Engineer: The target is an Fe-S oxidoreductase from Microbacteriaceae, possibly just one domain of it.

Target sequence: MRLGVRWNSREVPHPSVPEPLHSAIHAQEAEHRDAEAWTLTWLEGRAHCRLDALVLVAEQPDGSVSVTSLVGDALSADDDDDDWLT

Starting minibinder, 91 residues: DKSKKEILKKFKKILKEFIEEFFKDDADEFEERIEKAIDRLSKMGIVSESVLKEFFNMLKEYKEQGIKDIELFKDHLKSFLDFVKHELKKQ

Predicted complex (target, then binder):
């Protein structure tokens, strides 16, 4: 069972982070210079790297790397139900 | 979509209530509580029973080891909810 890991933005990615994600991670750090930290988690054997509440960099089933914005999503506009996570 | 917002809200509420009870110092019936939560959440049709089993096994691991990094734990939960939201948007 692989628990998640956390590392600071703009520092060397944790050794557990799959190398194919590094390029996208660095690009997102440049885009979000004030971001604080990444969290790596695993689901279905694929890595998900989340930068604060800003972006998700993830392995896809086909082996590609996706970058998904977490900002401006209609489903997250009223997230006061997430107070227990802040 | 208002309907999807309400479905996601219900999913989050069920998960929140489970987590609050699961991490109390009550060791009895954890497996049964996990199975009930998985059944309830899978019936909402957003994420599969297999994905839920994987996630709840992770919660079990956090309880057994103790949560040593609360920010990591919270970010793990947020990452799972982002996955759920993504799956819901596909519908």
């Amino acid at each position: 069972m692989r628990l998640g890991v956390r590392w600071n933005s703009r520092e060397v990615p944790h050794p557990s982070v799959p190398e194919p994600l590094h390029s996208a991670i660095h690009a997102q750090e440049a885009e979000h210079r004030d971001a604080e930290a990444w969290t790596l988690t695993w689901l279905e054997g694929r890595a998900h790297c989340r930068l604060d509440a800003l972006v998700l960099v993830a392995e896809q089933p086909d082996g590609s790397v996706s970058v998904t914005s977490l900002v401006g999503d209609a489903l997250s506009a009223d997230d006061d139900d997430d107070d227990w996570l802040t | 979509d208002k309907s999807k917002k309400e479905i996601l809200k219900k999913f989050k509420k069920i998960l929140k209530e489970f987590i609050e009870e699961f991490f109390k110092d009550d060791a009895d019936e954890f497996e049964e509580r996990i199975e009930k939560a998985i059944d309830r959440l899978s019936k909402m049709g957003i994420v599969s029973e297999s994905v839920l089993k994987e996630f709840f096994n992770m919660l079990k691991e956090y309880k057994e080891q103790g949560i040593k990094d609360i920010e990591l734990f919270k970010d793990h939960l947020k990452s799972f909810l982002d996955f759920v939201k993504h799956e819901l948007k596909k519908q």

What is the site like?

Analyst: The structures and binding outcomes here are all computed, with nothing measured experimentally. Binder helices 3 and 4 lie against target strands carrying Arg6, Thr39, Leu43 and Arg50, and helix 3 also meets the target's Met1 and Leu3. Helices 1 and 4 contact the target's acidic tail, including its hydrophobic Leu75, Trp84 and Leu85.

Engineer: Take the best binder so far as the parent sequence for each trial. What is the verdict on Lys5Phe: tighter, looser or the same?

Analyst: About the same, by prediction. In helix 1, either side chain rests against target Leu75. Binder Leu8 also reaches that leucine now, but the extra hydrophobic contact brings no clear benefit, and the edit is dropped.

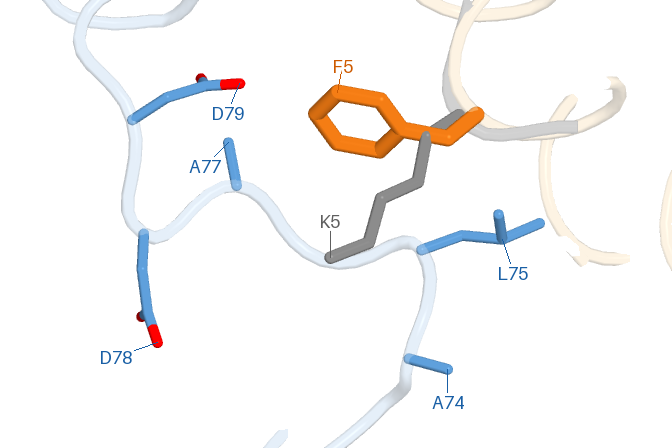
Lys5Phe near target Leu75 and Ala77, with the old side chain gray, the new one orange and target residues blue. Each close-up shows one of several predicted models, with close polar atoms joined by dashes; a bond that most other predictions lack is treated as absent in the text.

Engineer: Would Lys89Val tighten or loosen the grip?

Analyst: Neither is expected. In helix 4, valine keeps lysine's contact with target Leu75 but gives up the salt bridge to target Asp73, so that charge pair seems dispensable. The parent sequence stays.

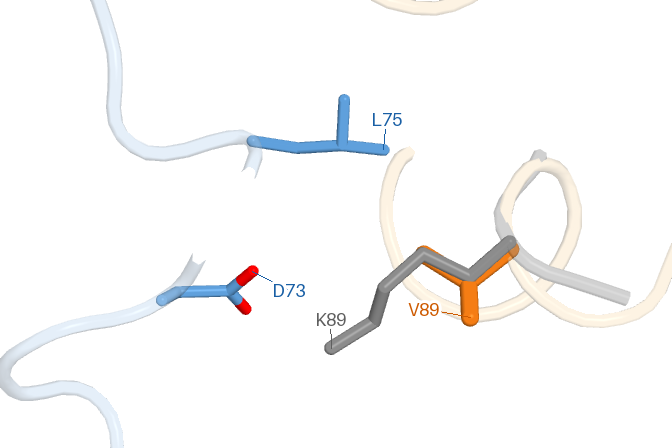
Lys89Val beside target Asp73 and Leu75.

Engineer: How should Tyr62Ile rank against the parent sequence?

Analyst: Below it in predicted binding. The helix 3 tyrosine lies against target Leu3, which isoleucine hardly reaches, and binder Leu72 loses target Gly4 and Val5. A shorter, branched side chain probably fills the ring's space poorly. Tyr62 stays.

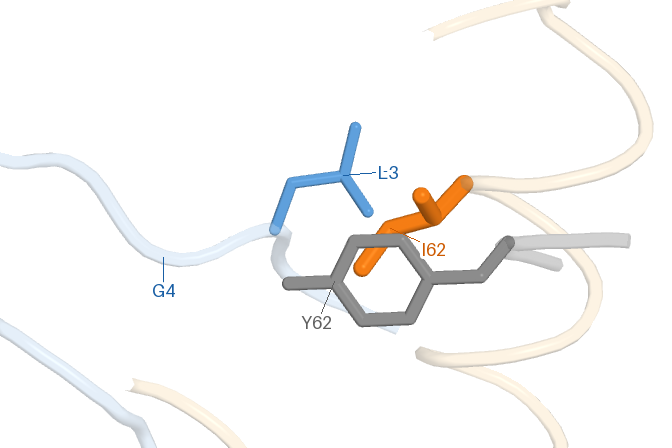
Tyr62Ile beside target Leu3 and Gly4.

Engineer: Would Lys9Leu bind less well?

Analyst: Yes, it is predicted to, so it is dropped. Lysine in helix 1 contacts target Asp81, while leucine only grazes target Asp79 and Asp81. A flexible, positive side chain plausibly suits this acidic stretch better than a hydrophobic one.

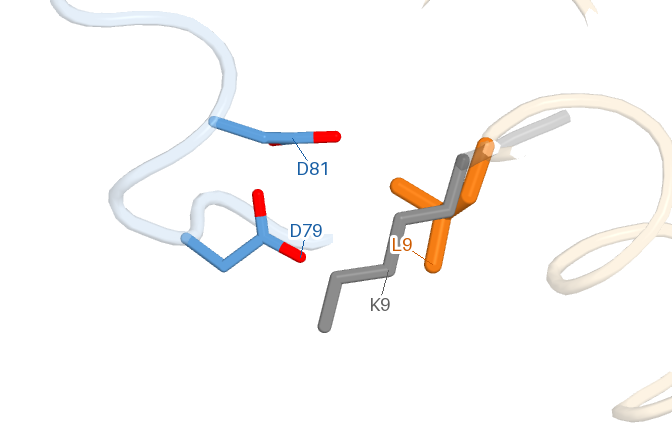
Lys9Leu near target Asp79 and Asp81.

Engineer: What is the verdict on Glu61Arg with Lys89Arg?

Analyst: Looser, as modelled. Binder Glu61 lies against target Met1 and Leu3, and arginine there scarcely meets either. Binder Arg89 preserves both the salt bridge to target Asp73 and the contact with target Leu75. That makes position 61 the likelier cause, but neither edit is isolated, and neither is kept.

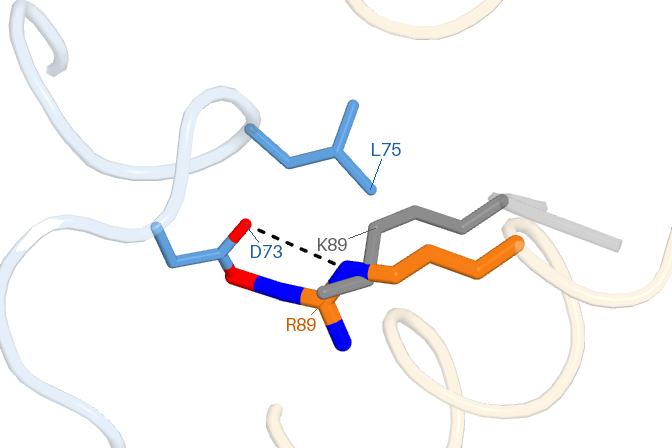
Lys89Arg beside target Asp73 and Leu75.

Engineer: Would Asp75Ile with Lys78Leu tighten or loosen the grip?

Analyst: Loosen it, the prediction says. In helix 4, Asp75 forms a salt bridge with target Arg6 and a hydrogen bond with target Thr39. Isoleucine still touches that threonine but can make neither bond. Binder Leu78 keeps lysine's contact with target Leu85 while trading target Arg50 for Thr86. Hydrophobic side chains may suit this polar patch poorly, though the edits cannot be separated. Both are dropped.

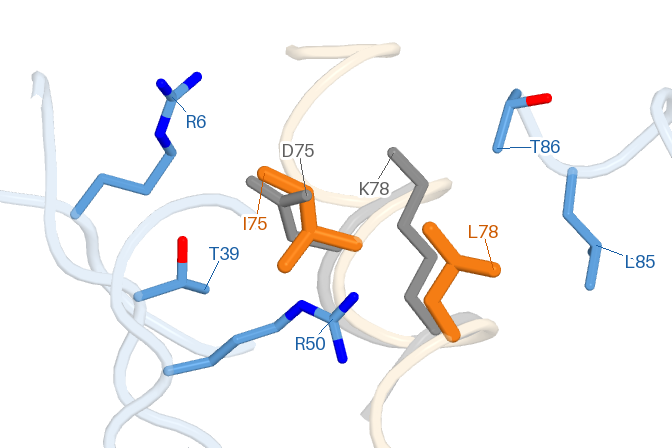
Asp75Ile and Lys78Leu among target Arg6, Thr39, Arg50, Leu85 and Thr86.

Engineer: Where does Tyr62Phe rank?

Analyst: About level with the parent sequence in computed binding, so it is not adopted. Phenylalanine meets target Leu3 as tyrosine does. Set beside the isoleucine result, this suggests that the ring matters more than the hydroxyl.

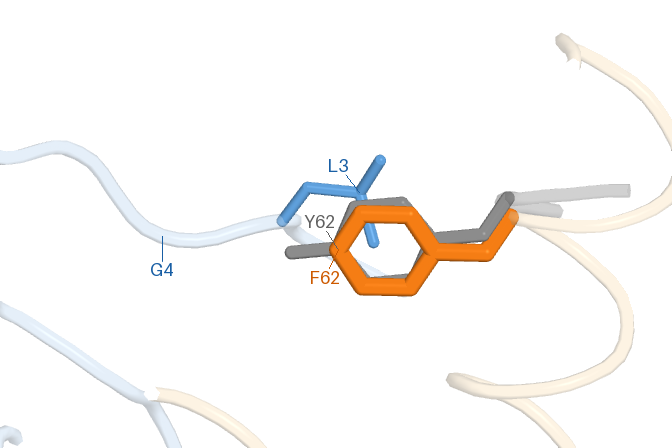
Tyr62Phe beside target Leu3 and Gly4.

Engineer: Would Lys5Ser bind less well?

Analyst: No, it is expected to bind about as well. Serine gives up most of lysine's contact with target Leu75. With charged, aromatic and small side chains faring alike, this position seems to contribute little. Lys5 stays.

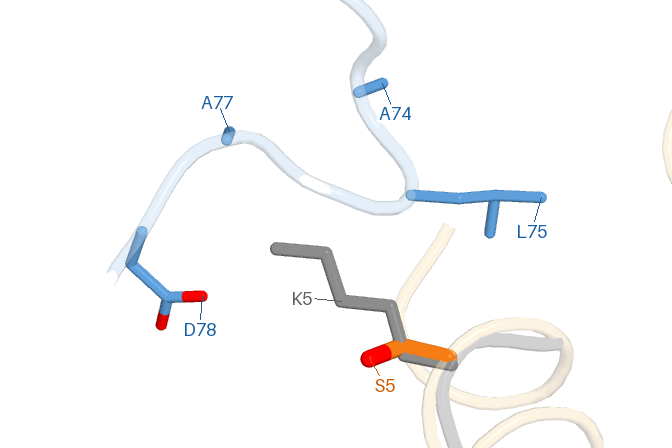
Lys5Ser near target Ala74, Leu75 and Ala77.

Engineer: Is Glu54Asp with Glu61Asp tighter, looser or the same?

Analyst: Looser, by prediction. Both helix 3 side chains keep their charge but shorten by a carbon. Binder Asp54 retains the hydrogen bond to the backbone of target Glu44 but loses target Leu43. Binder Asp61 loses target Met1 and only brushes target Leu3. Reach probably matters at one or both positions, and the glutamates stay.

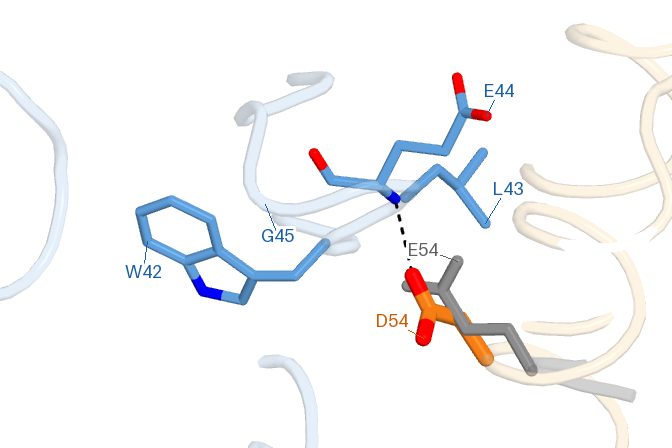
Glu54Asp beside target Leu43 and Glu44.

Engineer: What would Asp1Ser with Asp75Asn do to the grip?

Analyst: Tighten it greatly, as modelled. Binder residue 1 only skims target Leu75 in either form. Binder Asn75 keeps the contact and hydrogen bond with target Thr39 but loses the salt bridge to target Arg6, which now pairs with binder Asp69 and contacts binder Glu71. A neutral amide may fit here while freeing that arginine for other partners. Both edits also remove negative charge against an acidic target, so neither gets sole credit. This becomes the parent sequence.

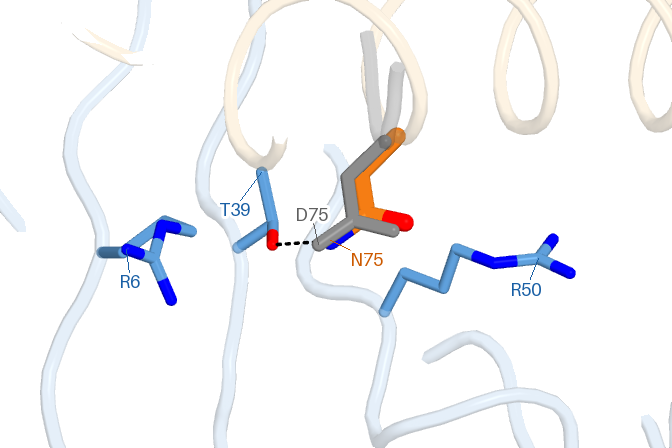
Asp75Asn among target Arg6, Thr39 and Arg50.

Engineer: How does Ser79Thr rank against that parent sequence?

Analyst: Above it in predicted binding. The helix 4 serine hardly reaches target Thr41 and Arg50, whereas threonine sits against target His48. Its added methyl group probably fills a small gap. Binder Phe80 gains target Leu43 and binder Asn75 gains target Arg50, although the hydrogen bond from Asn75 to target Thr39 and the salt bridge from Asp69 to target Arg6 disappear. The edit is carried forward.

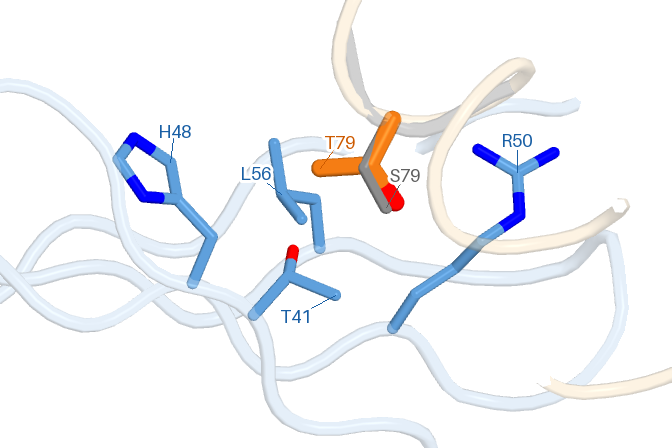
Ser79Thr among target Thr41, His48 and Arg50.

Engineer: Would Gln65Ala with Glu71Met bind less well?

Analyst: Yes, far less well by prediction. Alanine loses glutamine's faint contact with target Leu3, and methionine gives up most of glutamate's contact with target Arg6. Removing an acid beside arginine could hurt, but the edits are not separated, and binder Asp69 regains its salt bridge there. The contacts leave the size of the loss unexplained. Neither edit is kept.

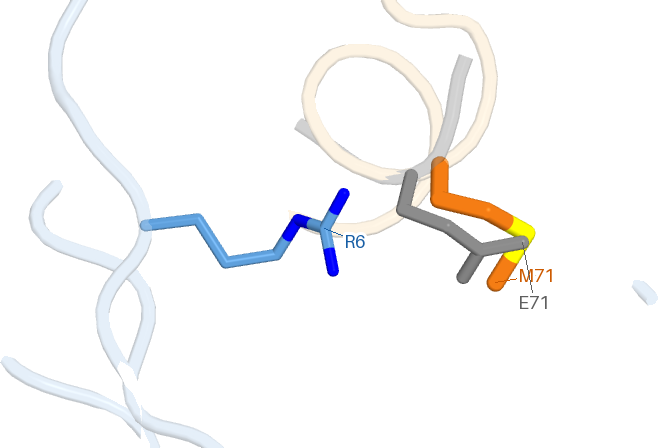
Glu71Met beside target Arg6.

Engineer: What is the verdict on Met58Gly?

Analyst: About the same, as computed. Methionine rests on target Met1, which glycine scarcely meets. Binder Phe55 now contacts that residue, and binder Glu54 makes a backbone-to-backbone hydrogen bond with it, so neighbours may compensate. The parent sequence is unchanged.

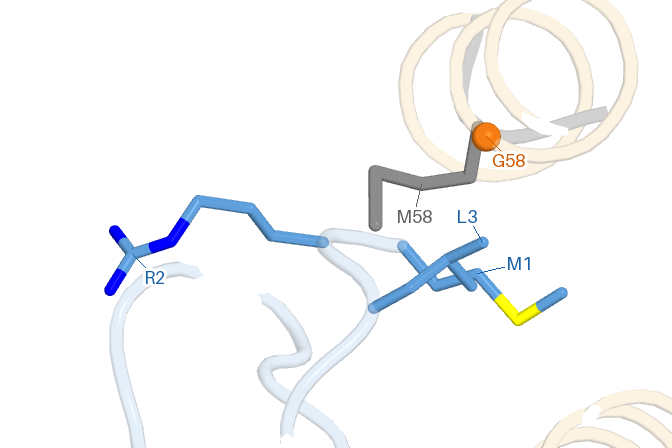
Met58Gly near target Met1, Arg2 and Leu3.

Engineer: Would Glu54Leu tighten or loosen the grip?

Analyst: It is predicted to loosen it greatly. Glutamate lies along target Leu43 and hydrogen-bonds to the backbone of target Glu44. Leucine touches that glutamate but loses both original interactions. The position seems to need a polar tip, and perhaps length too, given the earlier aspartate pair. Glu54 stays.

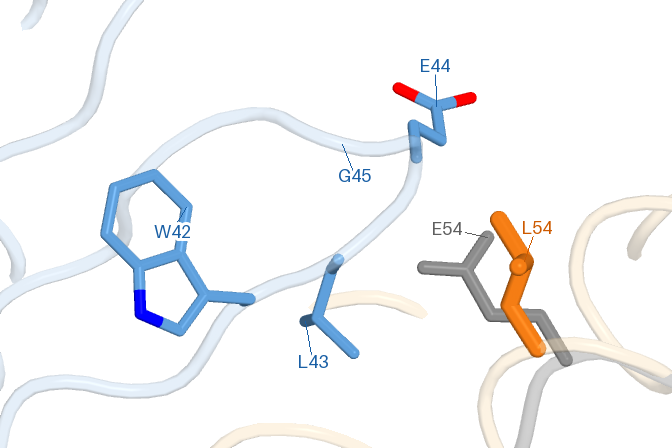
Glu54Leu beside target Leu43, Glu44 and Gly45.

Engineer: Where does Lys16Pro with Leu81Ile rank?

Analyst: Far below the parent sequence in modelled binding. Proline still meets target Trp84 as lysine does, and isoleucine loses only a marginal contact with target Leu85, though binder Lys74 also loses that leucine. Proline lacks the backbone hydrogen that a helix uses for bonding and may distort helix 1, but branched isoleucine could also disturb helix 4. Both are dropped.

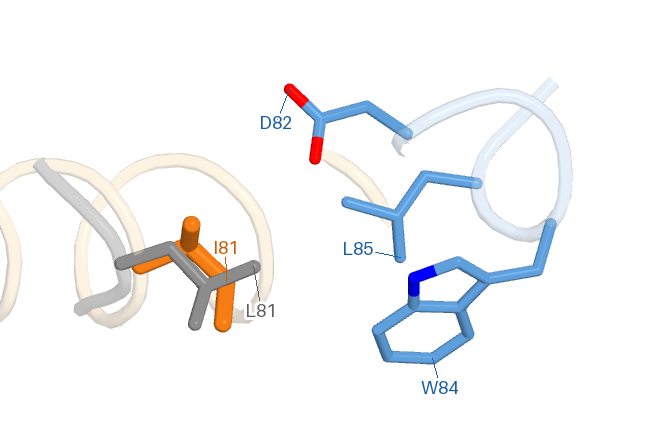
Leu81Ile near target Asp82, Trp84 and Leu85.

Engineer: Would Ile34Val with Asp82Phe bind less well?

Analyst: No, about as well, by prediction. Binder residue 34, in helix 2, has no lasting target contact either way. Binder Phe82 replaces a salt bridge to target Arg50 with packing against target Arg50, Leu70 and Leu75, possibly an even trade. Neither edit is adopted.

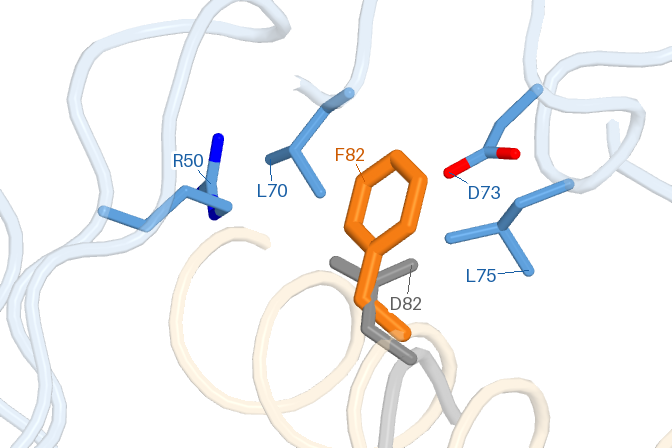
Asp82Phe among target Arg50, Leu70 and Leu75.

Engineer: Is Glu87Lys tighter, looser or the same?

Analyst: Much the same, as modelled. Neither side chain makes a persistent contact with the target, and extra positive charge alone seems to offer little here. Glu87 stays.

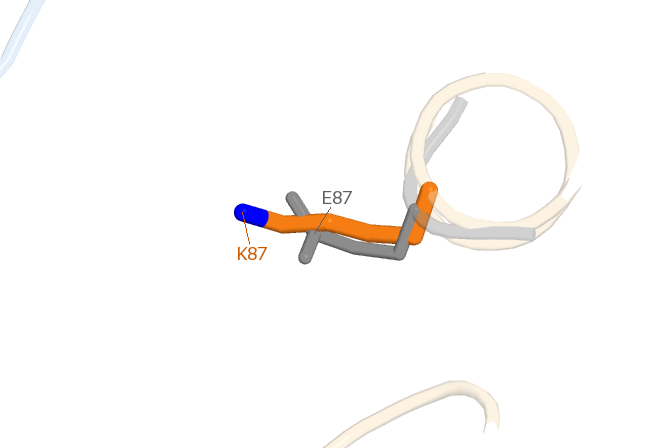
Glu87Lys, with no target residue close enough to be drawn.

Engineer: Which design is best overall?

Analyst: The one carrying Asp1Ser, Asp75Asn and Ser79Thr. It is predicted to bind far better than the start, with a confidently modelled interface.

Final sequence: SKSKKEILKKFKKILKEFIEEFFKDDADEFEERIEKAIDRLSKMGIVSESVLKEFFNMLKEYKEQGIKDIELFKNHLKTFLDFVKHELKKQ

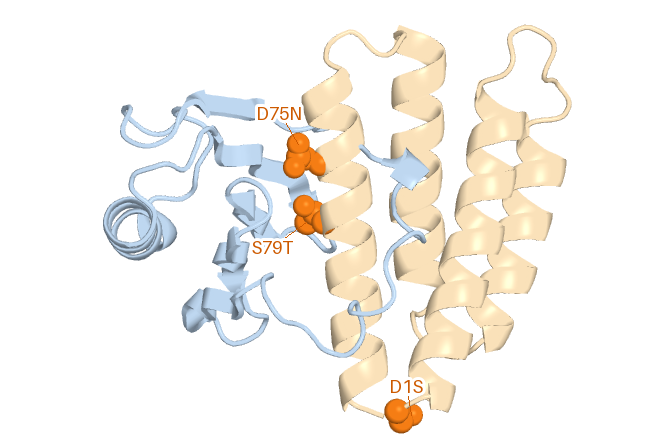
The final complex, with the target pale blue, the binder pale orange and side chains that differ from the start as orange spheres.

Engineer: What does this target want from a binder?

Analyst: The predictions favor helix 4 as the centre of the interface, with threonine at binder position 79 against target His48. They favor neutral, polar asparagine at binder position 75 beside target Thr39 and Arg50, though its gain comes paired with Ser1. Binder Lys16, Ile19, Lys74, Leu77 and Lys78 cover target Trp84 and Leu85, but their individual contributions are untested.

On helix 3, the predictions favor glutamate at 54 to reach the backbone of target Glu44, and an aromatic ring at 62 against target Leu3. On helix 1, they favor lysine at 9 beside the acidic tail. Binder Glu61 and Glu71 look worth keeping, on evidence from paired edits only.

They disfavor leucine at binder positions 9 and 54 and isoleucine at 62. They also count against making 75 and 78 hydrophobic together, shortening both glutamates at 54 and 61, and combining proline at 16 with isoleucine at 81. Binder positions 5, 58, 82, 87 and 89 each tolerate some change without predicted gain, so added hydrophobic contact appears to help only where it fits the site.